The binder covered a mostly helical surface, part greasy and part polar, on an integrase SAM-like N-terminal domain-containing protein from an unclassified Mycoplasma.

Target sequence: MLYSKYLDYWMREYFEINYKYSTAKRYKESFGNIKRELGNYKLSAITSFCLNQALLRLYQTSTTKEALRNYQKVIKSSLRDATYYFGFIKYNPAADLQIPRALLFELKKTM

Starting 66-residue minibinder: NEKEEELKILLIELIPILVDKAKKKGASLETVKKVVDEYAKKYAKSQGVSKEPVDWGRRKAKEAFQ

The binder's first helix lay along target residues F49 to S62, while its second met S48, N52, L56 and the stretch from P100 to L107. Every structure and binding verdict here was computed from a model, not measured. Each variant was built on the working design, the best so far. Swaps always name binder residues, and the partners they touch belong to the target.

The first variant combined E6V, E13D, L14M and V35L. E6 had touched target F49, E13 had hydrogen-bonded to Q53 and paired with R57, L14 had met L56, and V35 had met A102 and E106. It was predicted to perform far worse than the working design. No reliable binding arrangement emerged, so no single swap could be blamed.

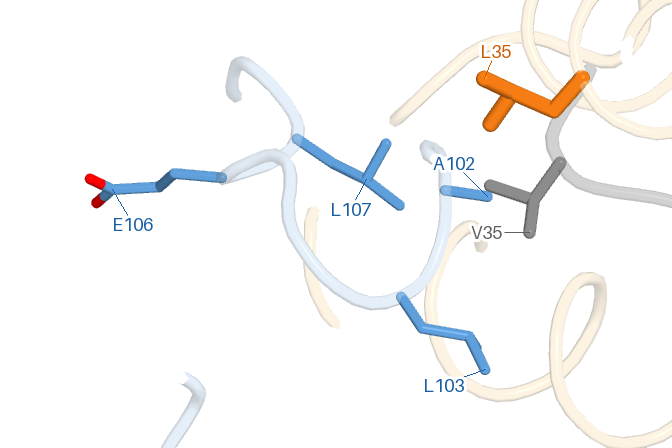
V35L near target A102, L103, E106 and L107, with the old side chain gray, the new one orange and target residues blue. In every panel, a dashed line is a polar contact in that particular model; a bond that most other predictions lack is treated as absent in the text.

Next came L10F, L14A, K21R and V35I. L10 had nestled among target F49, N52, Q53 and L56, beside L14, while K21 had hydrogen-bonded to the backbone of Y59 and S62. The predicted hold was far looser. F10 kept the same neighbors, but A14 hardly reached L56 and the binder shifted. Enlarging one side chain while shrinking the next may have spoiled the fit.

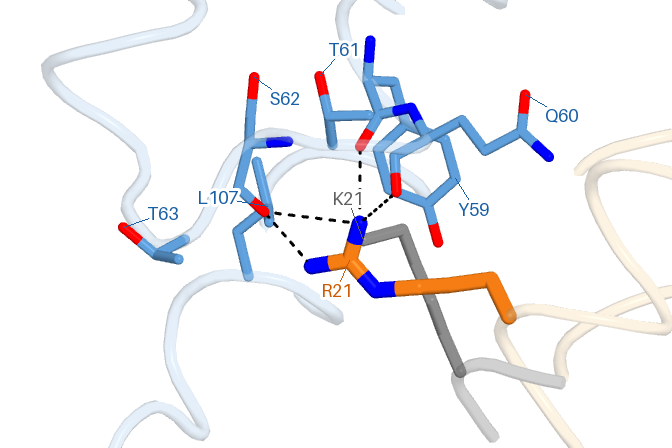
K21R near target Y59, Q60, S62 and L107.

E6D, A22Y and K25Y changed the residue on target F49 and two lying against L107, A22 only lightly. The modeled binder was about as sticky as before. D6 still met F49, Y22 rested on E106, and Y25 hydrogen-bonded to that residue's backbone. These edge positions apparently had room for rings but little to gain from them.

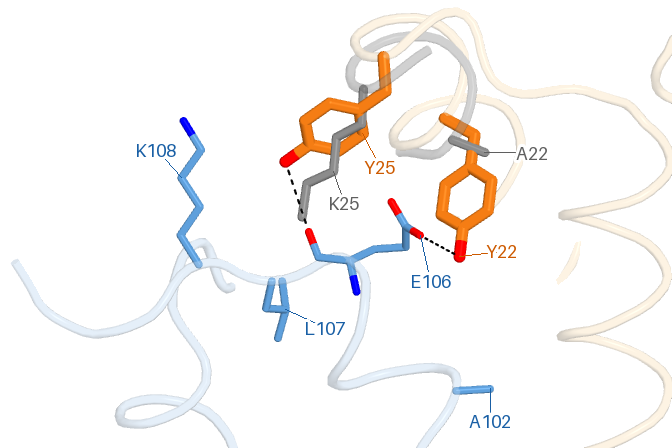
K25Y and A22Y near target E106 and L107.

E6R, L10F, K42R and Q47H replaced the two residues on target F49, a lysine on P100 and a glutamine hydrogen-bonded to S48. Predicted performance fell far below the working design's, and the model could not place the binder with confidence. Crowding by F10 was again a possibility, though the other swaps clouded the picture.

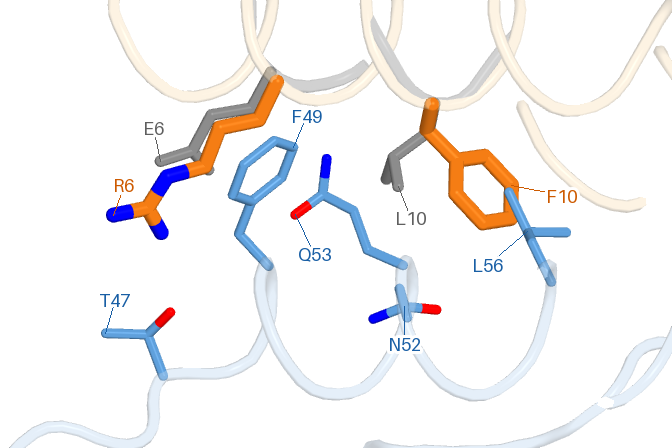
L10F and E6R, overlaid on the working design's pose, near target F49, N52, Q53 and L56.

E13Y, K25Q and G26D altered the salt bridge to target R57, a contact with L107 and a loop residue grazing K109. The computed hold was essentially unchanged. Y13 hydrogen-bonded to Q53 and R57 and leaned on L56, while Q25 bonded to the backbone of L107. Position 13 thus seemed able to do without a negative charge.

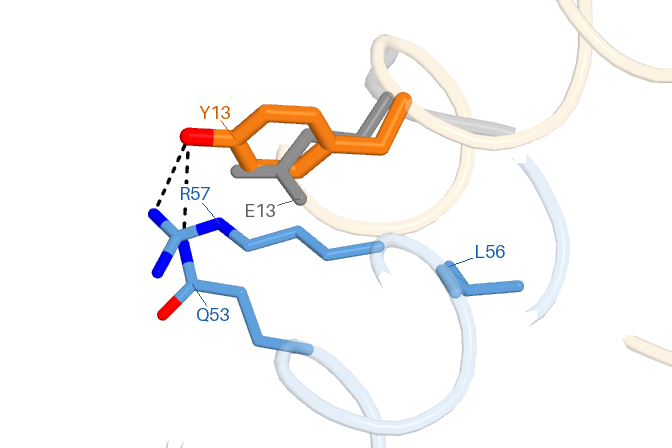
E13Y near target Q53, L56 and R57.

Then came L18Y, Y43K, S46W and Q47R. L18 had rested on target Y59 and L107, Y43 on N52, S46 faintly on D96, and Q47 had bonded to S48. Predicted stickiness stayed about level. Y18 turned to L103 and E106, K43 hydrogen-bonded to N52, and W46 covered A95 and D96, but R47 lost the S48 bond. Gains and losses probably canceled.

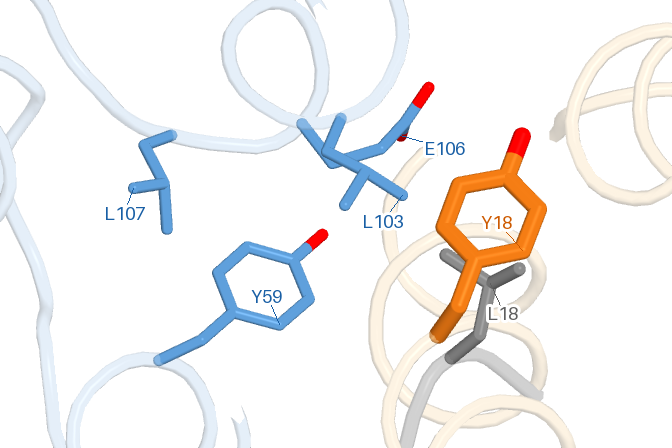
L18Y near target Y59, L103, E106 and L107.

L10R, L18Y, A27V and Y39L followed. Besides the two leucines, they replaced A27, on target L107, and Y39, which had spanned L56, P100 and L103. This variant performed far worse in the prediction and had no dependable pose. Putting a charge between F49 and L56 was a plausible cost, since burying one without a partner is unfavorable.

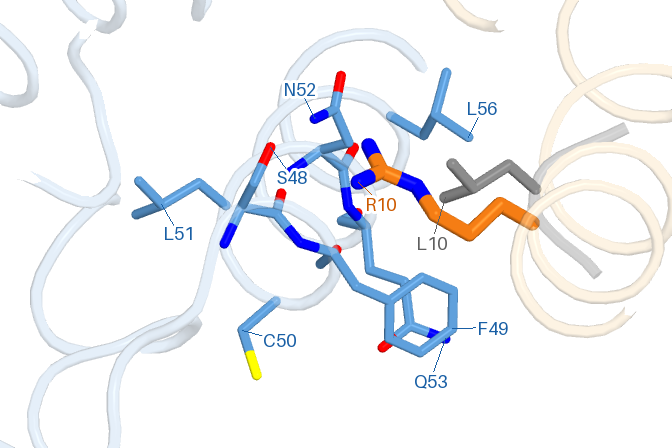
L10R, overlaid on the working design's pose, near target F49, N52, Q53 and L56.

I9V, I17F, A27L and E38T changed residues touching, in order, target F49, the L56/Y59/Q60 patch, L107 and the P100/A102 pair. The expected hold was neither firmer nor looser. V9 kept F49, F17 kept Y59 and Q60, L27 skimmed E106, and T38 retained A102 without the backbone hydrogen bond. The contacts did not explain why these losses cost so little.

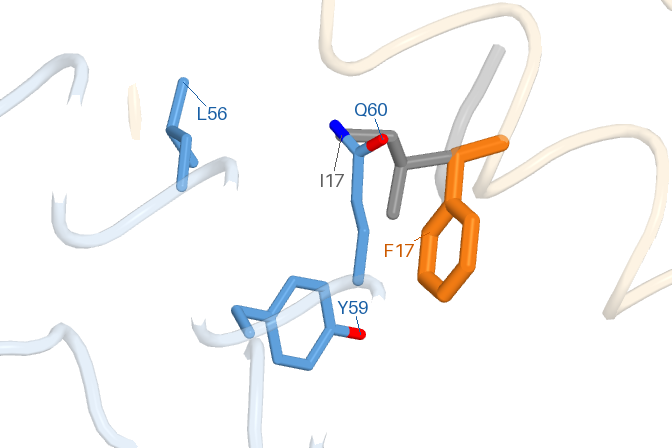
I17F near target L56, Y59 and Q60.

L18I, A22E and Y43V altered the leucine on target Y59 and L107, the alanine beside L107 and the tyrosine on N52. The binder came out far less sticky in the model, with no trustworthy pose. Isoleucine and valine branch close to the backbone and suit helices less well than leucine, which may have contributed.

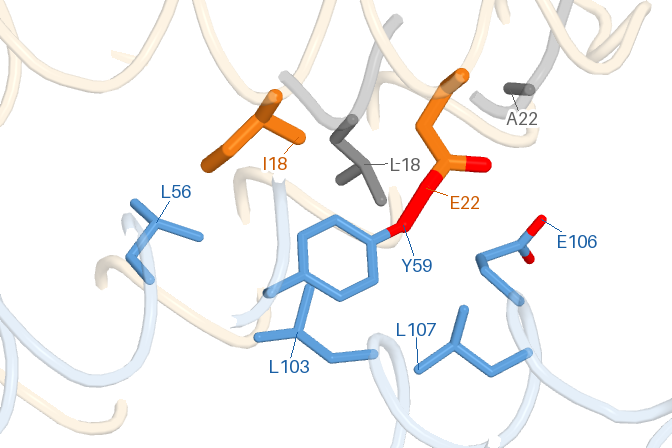
L18I and A22E near target Y59, E106 and L107.

I9L, E13K, K21M and E38Q changed a contact with target F49 and the polar links to R57, the Y59/S62 backbone and the A102 backbone. Computed performance was far worse, and the binder found no convincing placement. K13 would have faced the like-charged R57, and methionine could not supply lysine's hydrogen bonds, so either might have hurt.

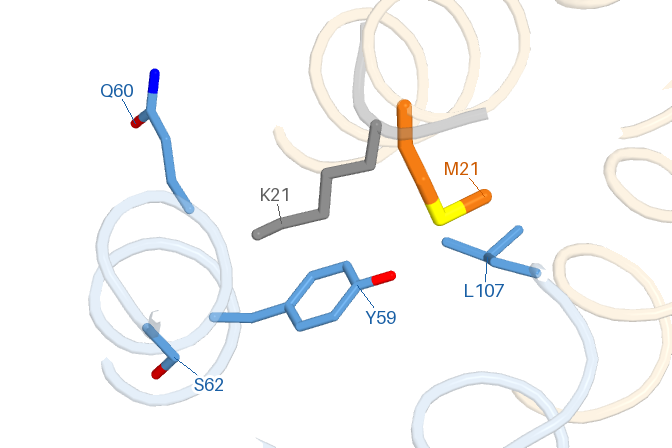
K21M, overlaid on the working design's pose, near target Y59, Q60, S62 and L107.

L10M, A27G and Y39F revisited the residues in the target's F49/L56 patch, on L107 and across L56, P100 and L103. The predicted grip was far looser. M10 kept leucine's neighbors, G27 made no lasting contact, and F39 lost L103. Those modest changes did not account for so large a drop, though flexible methionine may have fitted less snugly.

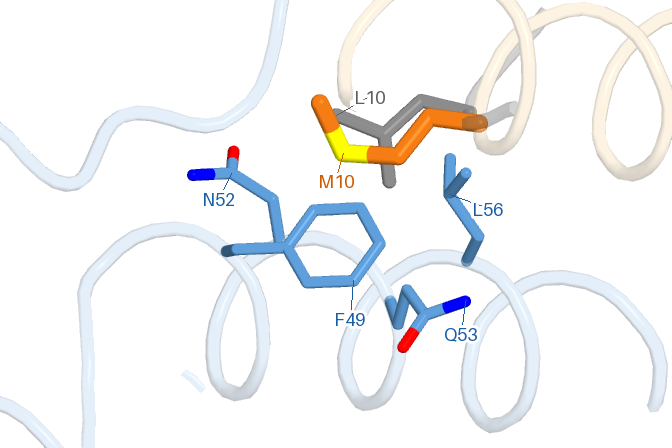
L10M near target F49, N52, Q53 and L56.

E13Q, V35I, Y39F and E63K changed the partner of target R57, the residues over A102 and P100, and a third-helix glutamate with no steady contact. Modeled stickiness dropped. Q13 kept a hydrogen bond to Q53 but no salt bridge, I35 touched only A102, and F39 only P100. Binder K21 also lost its bonds to the target backbone, so the damage seemed spread out.

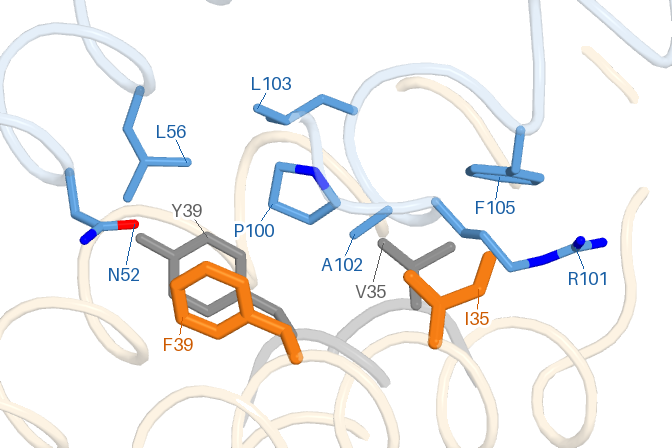
Y39F and V35I near target L56, P100, A102 and L103.

E6V, E13K, A22M and S46A replaced the glutamates at target F49 and R57 and the small residues brushing L107 and D96. The variant was predicted to perform far worse, and its pose was unresolved. Lysine at 13 had now featured in two such results, consistent with repulsion from R57.

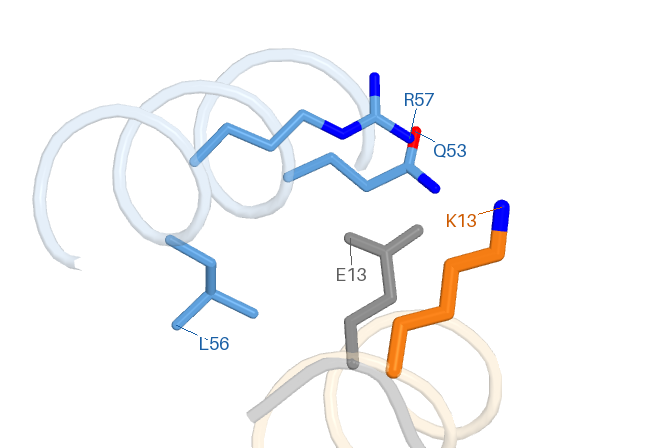
E13K, overlaid on the working design's pose, near target Q53, L56 and R57.

L10H, L18Q, K42L and Q47N changed the leucines on target L56 and Y59, the lysine on P100 and the glutamine bonded to S48. The computed hold was far looser, without a credible pose. Polar side chains at 10 and 18 probably made poor covers for greasy surface.

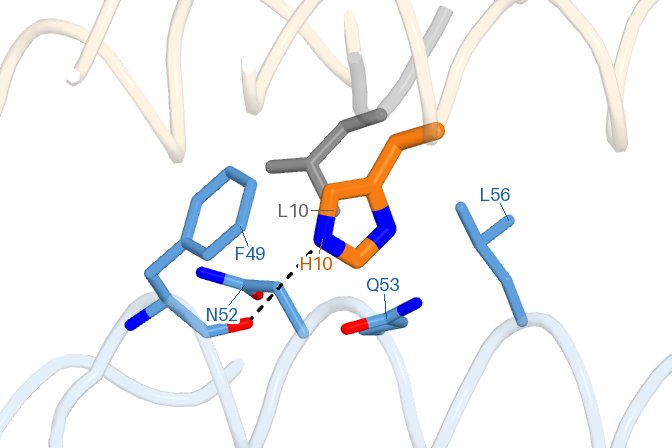
L10H near target F49, N52, Q53 and L56.

E13S, I17Y, K21M and A27W all fell along the binder's path from target Q53 and R57 past Y59 to L107. The binder was expected to be far less sticky, and no clear arrangement emerged. Losing the hydrogen-bonding tip at 21 was again a suspect, as was the added bulk nearby.

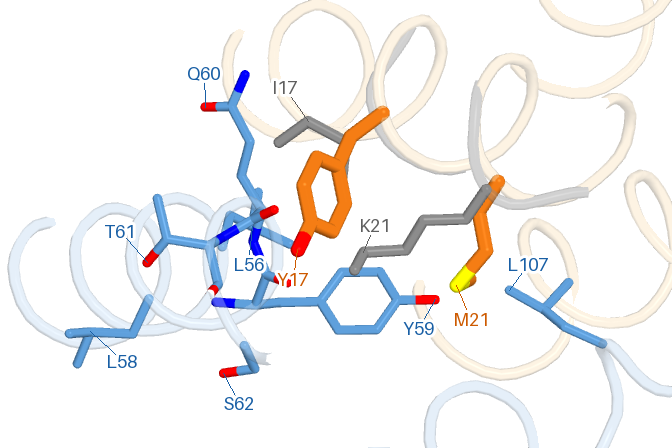
K21M and I17Y, overlaid on the working design's pose, near target L56, Y59, Q60 and S62.

K21R, V35I, Y39F and K42I came next. K21 had bonded to the backbone of target Y59 and S62, V35 had met A102 and E106, and Y39 and K42 had shared P100. This variant was predicted to perform better, and it became the working design. R21 hydrogen-bonded to Y59 and formed a salt bridge with E106, as did binder K25. I35 added L103, F39 kept L56 and P100, and I42 covered Q98 and P100. Charge pairing and a greasier second helix probably helped together. Only K42I was new, but the other swaps had appeared in different company, so it could not take sole credit.

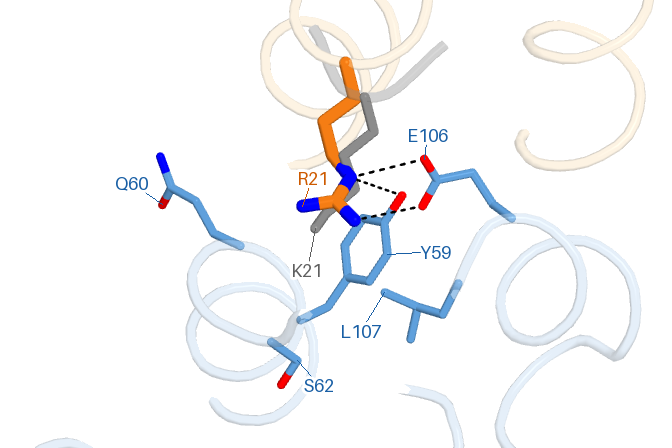
K21R near target Y59, Q60, S62 and E106.

On that background, I17F, F39L and Y43I changed residues on the target's Y59/Q60, L56/P100 and F49/N52 pairs. The predicted hold was looser. F17 kept its partners, but L39 lost P100 and I43 scarcely reached N52. The smaller side chains seemingly could not span what the rings had covered.

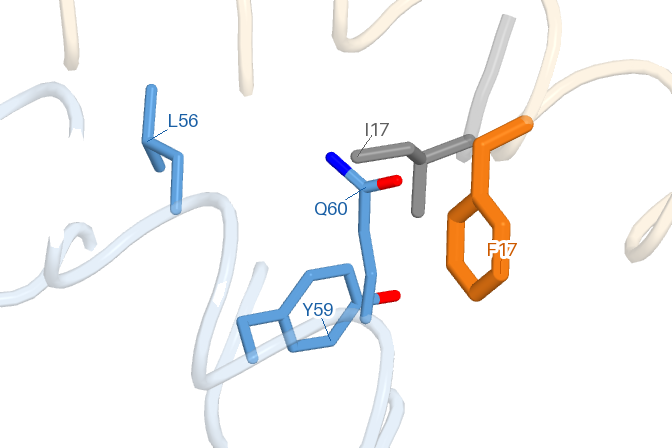
I17F near target L56, Y59 and Q60.

I9Y, E13Q, Y43M and Q47N altered two contacts with target F49, the R57 salt bridge and the S48 hydrogen bond. The modeled binder was far less sticky. Y9 stayed on F49 and Q13 merely rested on Q53, while M43 lost F49 and the shorter N47 lost S48. Thinner contact at this end of the site was a likely contributor.

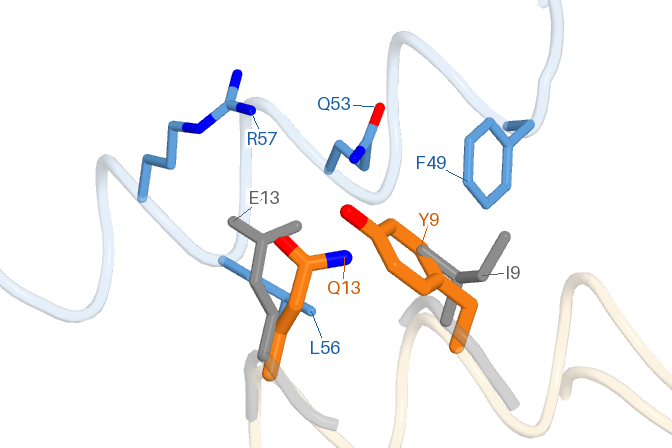
E13Q and I9Y near target F49, Q53, L56 and R57.

E13Q, L18A and A27L changed the glutamate linked to target Q53 and R57, the leucine on Y59 and a loop alanine that no longer touched the target steadily. Predicted performance was better, and these swaps were kept. Q13 bonded to the Q53 backbone and met L56. A18 nearly let go of Y59, but binder L14 moved onto it, and L27 lay against E106 and K109. Repacking around Y59 and the new loop contact may have outweighed the lost salt bridge, though no swap was isolated.

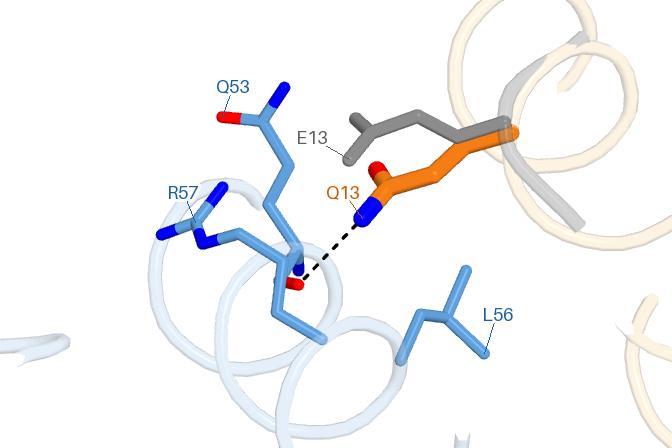
E13Q near target Q53, L56 and R57.

That variant was the overall best, carrying E13Q, L18A, K21R, A27L, V35I, Y39F and K42I. Its modeled interface was confident, and it was predicted to bind far better than the start.

Final sequence: NEKEEELKILLIQLIPIAVDRAKKKGLSLETVKKIVDEFAKIYAKSQGVSKEPVDWGRRKAKEAFQ

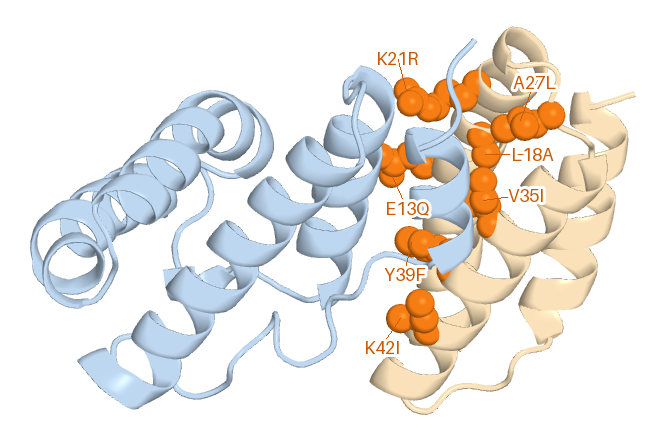
The final complex, with the target pale blue, the binder pale orange and side chains that differ from the start as orange spheres.

For this target, the predictions favored a greasy center on the binder's first helix, with L10 against target F49, N52 and Q53, and L14 and I17 covering L56, Y59 and Q60. Every variant that replaced L10 or L14 fared far worse, though always with other swaps present. On the second helix they favored I35, F39 and I42 over the target's Q98 to L103 stretch, with Y43 on F49 and N52, and Q47 long enough to reach S48.

Around that center, the models preferred a positive hydrogen-bond donor at binder 21, supported by K25, facing target E106 and nearby backbone, with leucine at 27 alongside. Position 13 could be glutamate, tyrosine or glutamine, and 18 could shrink to alanine, depending on the accompanying swaps. The predictions argued against lysine opposite target R57, methionine at 21, polar or bulky residues at 10, and leucine in place of the ring at 39.